# A helical minibinder against a Peptostreptococcaceae sigma factor

The starting design was an 85-residue helical minibinder lying against a sigma factor from Peptostreptococcaceae, possibly a single domain of it. All structures and binding outcomes here were computed from modeled complexes, and none was measured.

Target: MQDTLIIKYIKKRKQEGIEMLIDKYSGLIASIVRNNLGKLTNYEEECVSDVFLAIWDNIEYFEKDKNTFKNWICVIAQYKAINYKKKYLEILIHLK

Starting design: MEADEEWLRARARRKLLFNARYFARRFRGFPDRPRLRRRFERRKDELMDYISSPDFDYDEFLRRARRFFRFFDRRLRRLEARAAQ

Predicted starting complex, target first:
Amino acid sequence: MQDTLIIKYIKKRKQEGIEMLIDKYSGLIASIVRNNLGKLTNYEEECVSDVFLAIWDNIEYFEKDKNTFKNWICVIAQYKAINYKKKYLEILIHLK
Amino acid sequence: MEADEEWLRARARRKLLFNARYFARRFRGFPDRPRLRRRFERRKDELMDYISSPDFDYDEFLRRARRFFRFFDRRLRRLEARAAQ
Repeated sequence: MQDTLIIKYIKKRKQEGIEMLIDKYSGLIASIVRNNLGKLTNYEEECVSDVFLAIWDNIEYFEKDKNTFKNWICVIAQYKAINYKKKYLEILIHLK
Repeated sequence: MEADEEWLRARARRKLLFNARYFARRFRGFPDRPRLRRRFERRKDELMDYISSPDFDYDEFLRRARRFFRFFDRRLRRLEARAAQ
């Protein structure tokens, strides 16, 4: 029920939708990002922020009959965290 | 280009406000830190003003936003770690 309202508001480009998403899902998103980034702790908050933007930008690609909204969010969070890890892995390797 | 600049301002505002909502949620766990919360809100408002200014540059916004969010993220992480003990 609440997820349906979140999706509806984001599709209508209403900021209230992303605010409800953040209130409900930001803890889950942060946990996924932290688990994937490990020692790259300085990039966790920034990565979480980019997940919110990605959800906002890509809401039209969510297909309710193919996936739950929660699982779709998790896939986006994991994808962003993996990309952050790839981008900043060089910095981590060169730290002694 | 005018359309590109307005698009960049809109994107900057979304990035700031979405992330500020995330921080607002985190601050709810620490109502005994009203000065830290007020400092956060002042800095957020200053950055919002920058986005609206004629001097706005998206890359400079990104640099300022990164510094702003990292500073408060570090502070909140310390508080969150103590609360979990």

Binder helix 1 made most of the contacts. Its Phe18 rested against target Ile18, Phe52, Leu53 and Trp56, and its Tyr22 against Ser26, Val48 and Phe52. Basic side chains paired with surrounding aspartates, while helix 3 reached target Asn42, Glu45 and Glu46. Each mutant was built on the template, the best design so far.

## Polar contacts along helix 1

With lysine in place of Asn19 and alanine in place of Leu79, binding was expected to fall sharply. Binder Asn19 had hydrogen-bonded to target Glu45 and touched Ser49, whereas Leu79 had no lasting contact. The mutant had no reliable pose to interpret.

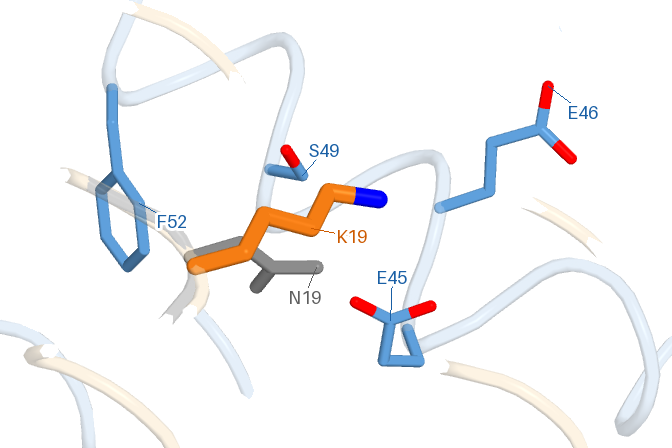
Lysine in place of Asn19, overlaid on the earlier pose near target Glu45 and Ser49, with the old side chain gray, the new orange and target residues blue. Here and below, any dashes link polar atoms that lie close in one sampled model; the text follows the consensus of the predictions, so the two can differ.

Lysine in place of Asn19, now with histidine in place of Arg25, seemed to leave predicted affinity far lower. The lysine paired with target Glu45, and the histidine hydrogen-bonded to Asp23. However, binder Arg11 lost its salt bridge to Asp57 and Phe18 left Phe52, suggesting that the local gains unsettled the helix elsewhere.

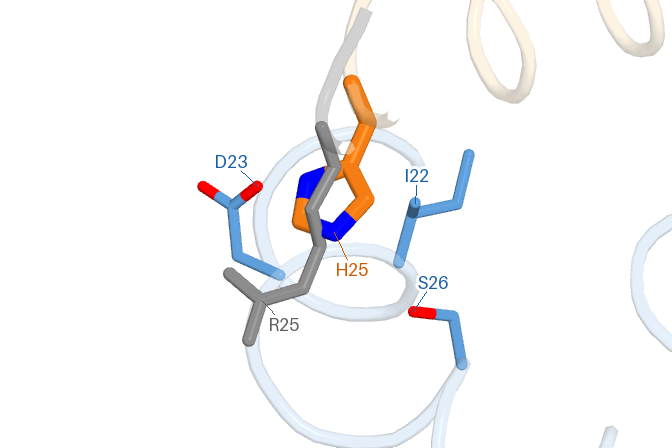
Histidine in place of Arg25, with target Ile22, Asp23 and Ser26.

Relative to the template, serine in place of Arg21 and isoleucine in place of Phe27 made the modeled interaction much weaker. Arg21 had lain against target Glu19 and Ile22 and paired with Asp23; serine only hydrogen-bonded to Gln15. Binder position 27 had no steady target contact either way, so any effect there was probably indirect.

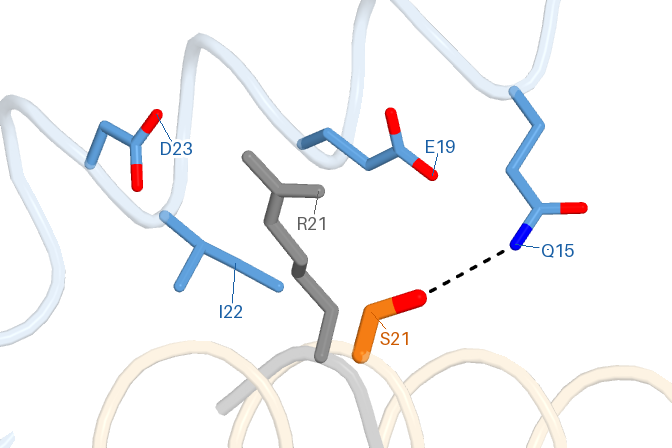
Serine in place of Arg21, with target Gln15, Glu19, Ile22 and Asp23.

The mutant with phenylalanine in place of Lys15 and glutamine in place of Asn19 was predicted to bind less avidly than the template. The binder took a different pose. Phenylalanine, unable to keep lysine's salt bridge to target Asp50, settled against Gln15, Ile18, Glu19 and Ile22, while glutamine merely grazed Gln15.

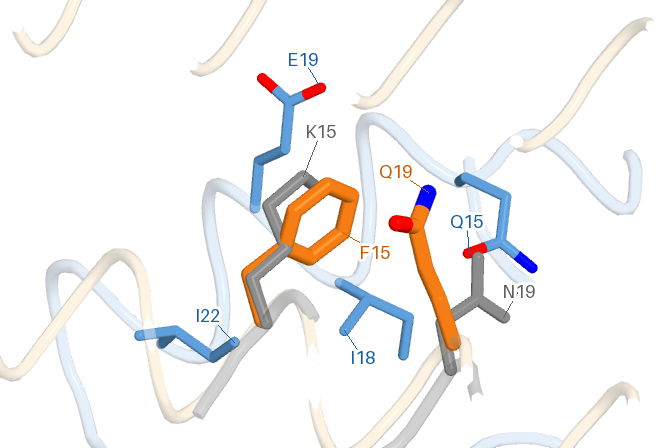
Phenylalanine in place of Lys15 and glutamine in place of Asn19, near target Gln15, Ile18 and Ile22, with the old binder overlaid on the new pose.

## Helix 3 and the aromatic center

For serine in place of Arg70 and glutamate in place of Asp73, the model expected binding to drop steeply. Serine lost arginine's hydrogen bond to the backbone of target Asn42. Glutamate paired with target Arg34 but came close to Glu44, where repulsion may have offset the gain.

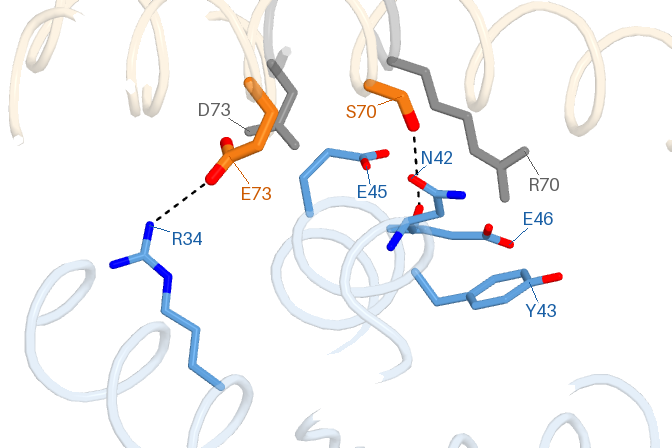
Serine in place of Arg70 and glutamate in place of Asp73, with target Arg34, Asn42 and Glu45.

Tyrosine in place of Phe18 and lysine in place of Arg21 appeared to leave computed affinity far lower. No dependable pose emerged. Although both edits were conservative, the added hydroxyl may have suited the greasy patch around target Phe52 and Leu53 poorly.

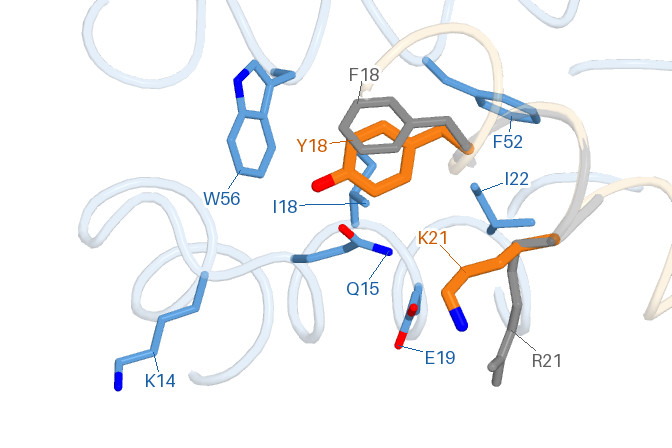
Tyrosine in place of Phe18 and lysine in place of Arg21, overlaid on the earlier pose near target Ile18, Glu19, Phe52 and Trp56.

Serine in place of Arg66 and tyrosine in place of Arg77 greatly weakened the predicted interaction. Arg66 had paired with target Glu46, while Arg77 had only brushed Thr41 and Glu44. Removing two positive charges beside this acidic stretch was a plausible cause, but the pose was too uncertain to confirm it.

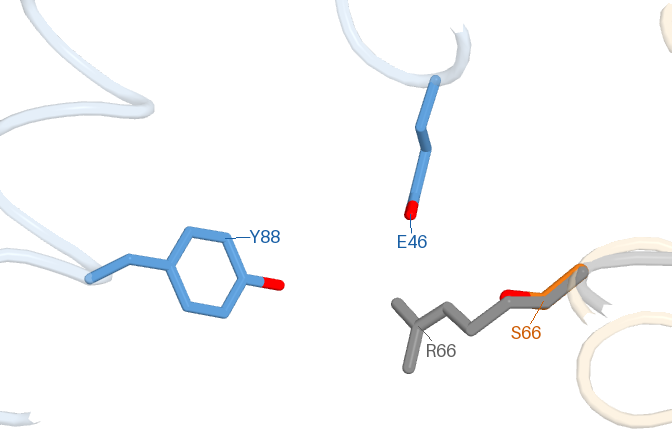
Serine in place of Arg66, overlaid on the earlier pose near target Glu46 and Tyr88.

The mutant with tryptophan in place of Phe18 and tyrosine in place of Arg66 was expected to bind far less avidly. It too lacked a trustworthy pose. Tryptophan may have crowded the hydrophobic patch, and tyrosine could not supply a salt bridge to target Glu46.

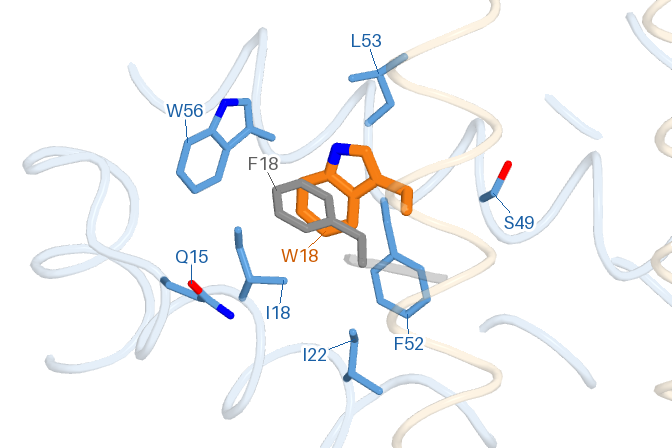
Tryptophan in place of Phe18, with target Ile18, Phe52, Leu53 and Trp56.

For serine in place of Asn19 and phenylalanine in place of Tyr22, the model expected a large fall in binding and could not place the binder reliably. The edits shortened the side chain facing target Glu45 and removed the hydroxyl from the ring beside Ser26 and Val48. Either could have mattered.

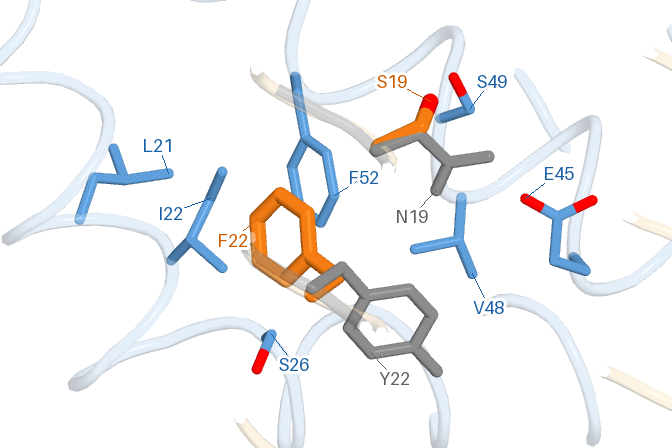
Serine in place of Asn19 and phenylalanine in place of Tyr22, overlaid on the earlier pose near target Ser26, Glu45, Val48 and Ser49.

## Around target Gln15 and Trp56

Glutamate in place of Arg14 and serine in place of Arg21 seemed to leave predicted affinity higher, and this mutant became the template. Glutamate kept arginine's packing against target Trp56 and added a hydrogen bond to it. Serine scarcely reached Glu19 and Ile22, but binder Arg28 took over the pairing with Asp23. The same serine had fared badly alongside isoleucine at 27, so its partner edit evidently mattered.

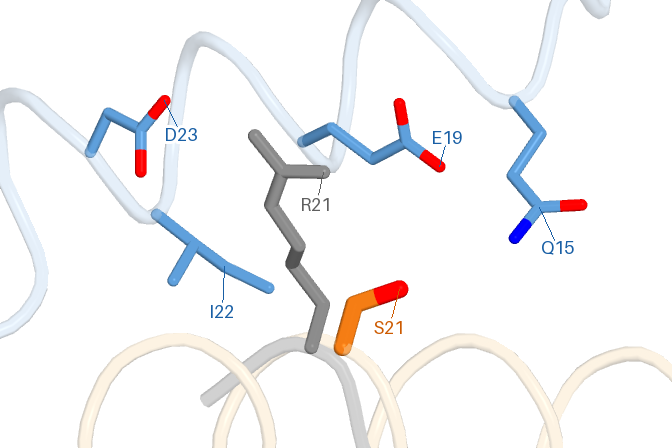
Serine in place of Arg21, beside target Gln15, Glu19, Ile22 and Asp23.

Relative to the new template, leucine in place of Asn19 and histidine in place of Arg33 made the modeled interaction much weaker. Leucine could not hydrogen-bond to target Glu45 and only skimmed Gln15. The pose shifted, taking binder Tyr22 off target Ile22, Val48 and Phe52. Binder position 33, in a loop, had no steady target contact before or after.

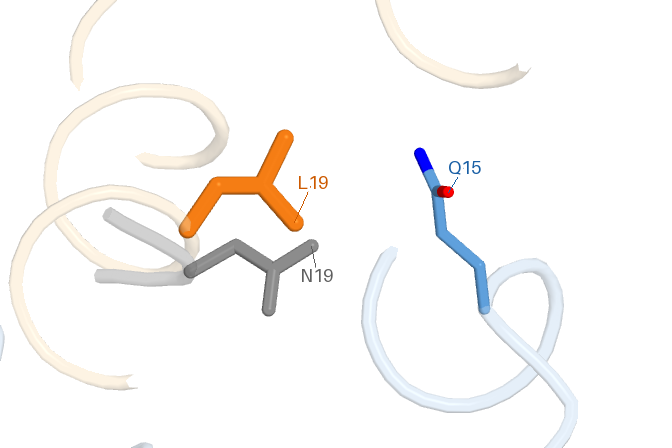
Leucine in place of Asn19, near target Gln15, with the old binder overlaid on the new pose.

The mutant with arginine in place of Leu17 and tryptophan in place of Asn19 was predicted to bind far less avidly. Arginine paired with target Glu45, whereas leucine had brushed Gln15. Tryptophan lay on Gln15, Ile18 and Trp56, away from asparagine's old partners. These contacts belonged to a different pose and apparently did not make up for the original one.

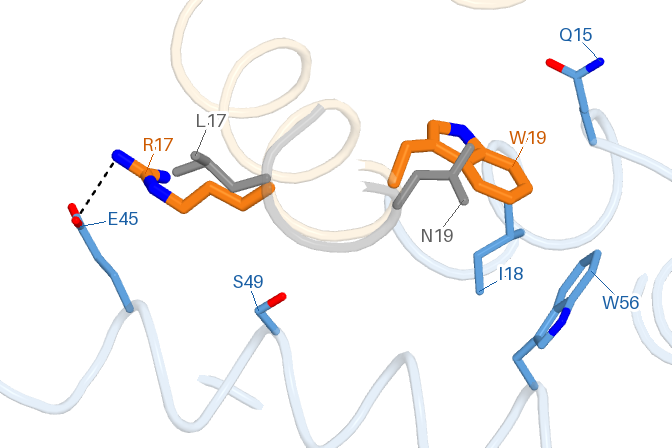
Arginine in place of Leu17 and tryptophan in place of Asn19, near target Gln15, Glu45 and Trp56, with the old binder overlaid on the new pose.

For methionine in place of Leu17 and valine in place of Phe18, the model expected binding to rise, and both edits entered the template. Methionine packed against target Gln15 and Trp56, beyond leucine's glancing contact. Valine gave up Gln15, kept Ile18, Leu53 and Trp56, and regained Phe52, which the previous template had lost. Binder Arg25 also formed a salt bridge with Asp23. A smaller side chain beside a flexible one may have seated the helix better, though neither edit was tested alone.

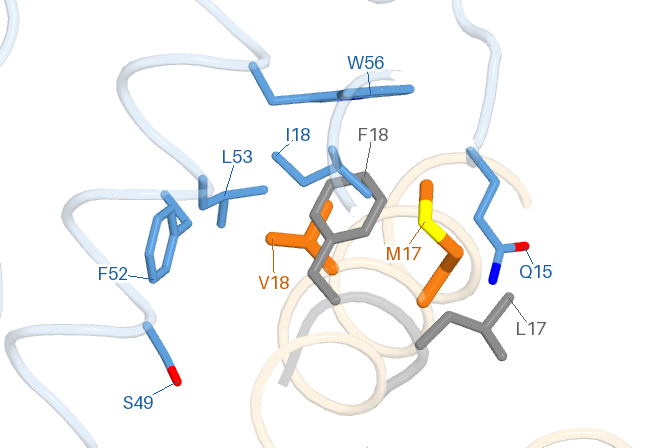
Methionine in place of Leu17 and valine in place of Phe18, with target Gln15, Ile18, Phe52, Leu53 and Trp56.

## The rim near target Asp50 and Asp57

Tyrosine in place of Lys15 and glycine in place of Arg28 appeared to leave computed affinity about where it was, so the template stood. Salt bridges to target Asp50 and Asp23 disappeared, but tyrosine still covered Leu53. Binder Arg66 gained a pairing with Glu45, which perhaps compensated.

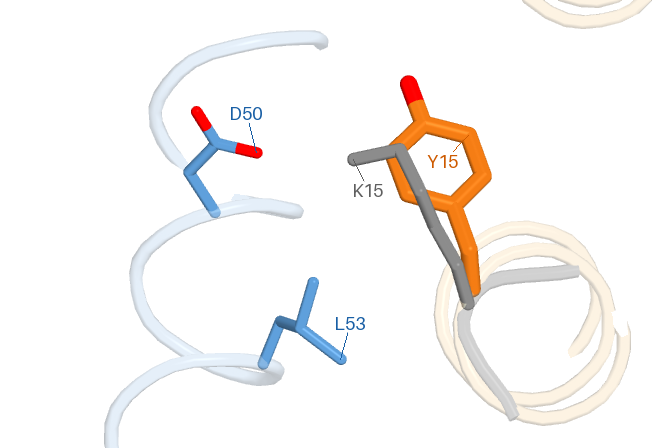
Tyrosine in place of Lys15, with target Asp50 and Leu53.

Tryptophan in place of Arg11 and tyrosine in place of Met17 made the predicted interaction far weaker, with no credible pose. Arg11 had both touched target Leu53 and paired with Asp57. Tryptophan lacked that charge, and a rigid tyrosine may have fitted less well than methionine against Gln15 and Trp56.

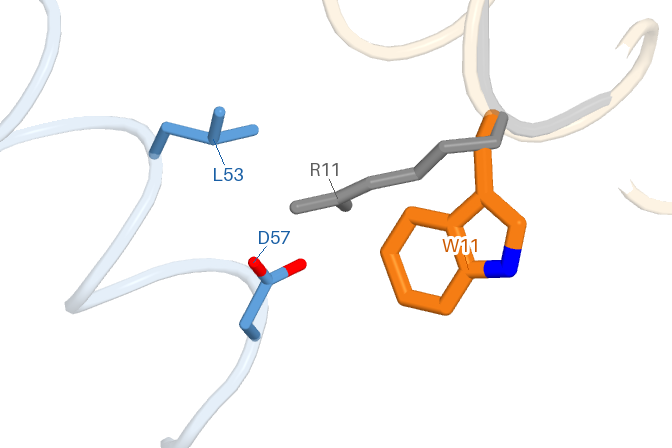
Tryptophan in place of Arg11, overlaid on the earlier pose near target Leu53 and Asp57.

The mutant with leucine in place of Lys15 and glycine in place of Asp73 was expected to bind less avidly than the template. Leucine kept target Leu53 but lost Asp50. Glycine removed a like-charge approach to Glu45, along with most of the packing there, and may have loosened helix 3. Binder Arg26 and Arg77 gained salt bridges to Glu45, while Val18 slipped off Trp56.

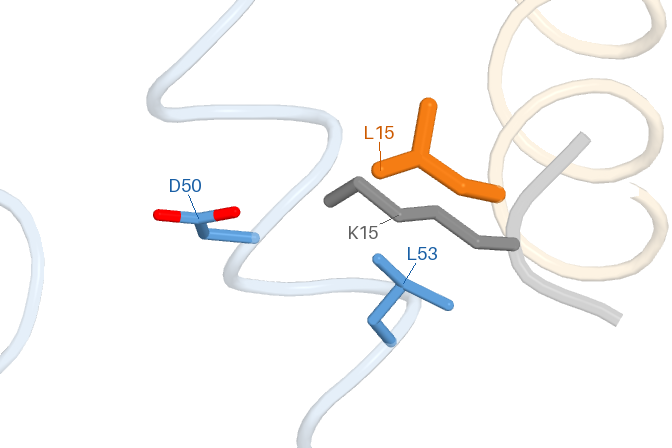
Leucine in place of Lys15, with target Asp50 and Leu53.

## The interface as a whole

The best design carried Glu14, Met17, Val18 and Ser21 and was predicted to bind better than the start. In its confidently modeled interface, binder Glu14 paired with target Arg13, though it also lay near the like-charged Asp57.

Final design: MEADEEWLRARAREKLMVNASYFARRFRGFPDRPRLRRRFERRKDELMDYISSPDFDYDEFLRRARRFFRFFDRRLRRLEARAAQ

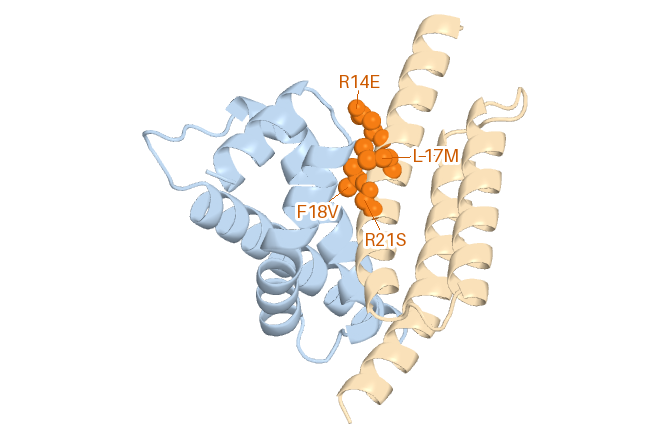
The final complex, with the target pale blue, the binder pale orange and side chains that differ from the start as orange spheres.

Since all edits came in pairs, preferences at single positions remained inferences. The predictions favored a compact hydrophobic side chain at binder position 18 against target Ile18, Phe52, Leu53 and Trp56, flanked by flexible Met17 and acidic Glu14. They favored keeping Tyr22 over target Val48 and Phe52, and a small polar asparagine at 19 beside Ser49, since every mutant replacing it fared worse.

Around this center, the favored design set positive charges against the acidic rim: binder Arg11 at Asp57, Lys15 at Asp50, Arg25 and Arg28 at Asp23, and Arg66 and Arg70 at Glu46. Those at 15 and 28 appeared negotiable. The predictions argued against larger rings at 18, stripping arginines from position 11 or helix 3, and edits that gained a local contact while pulling helix 1 out of its pose.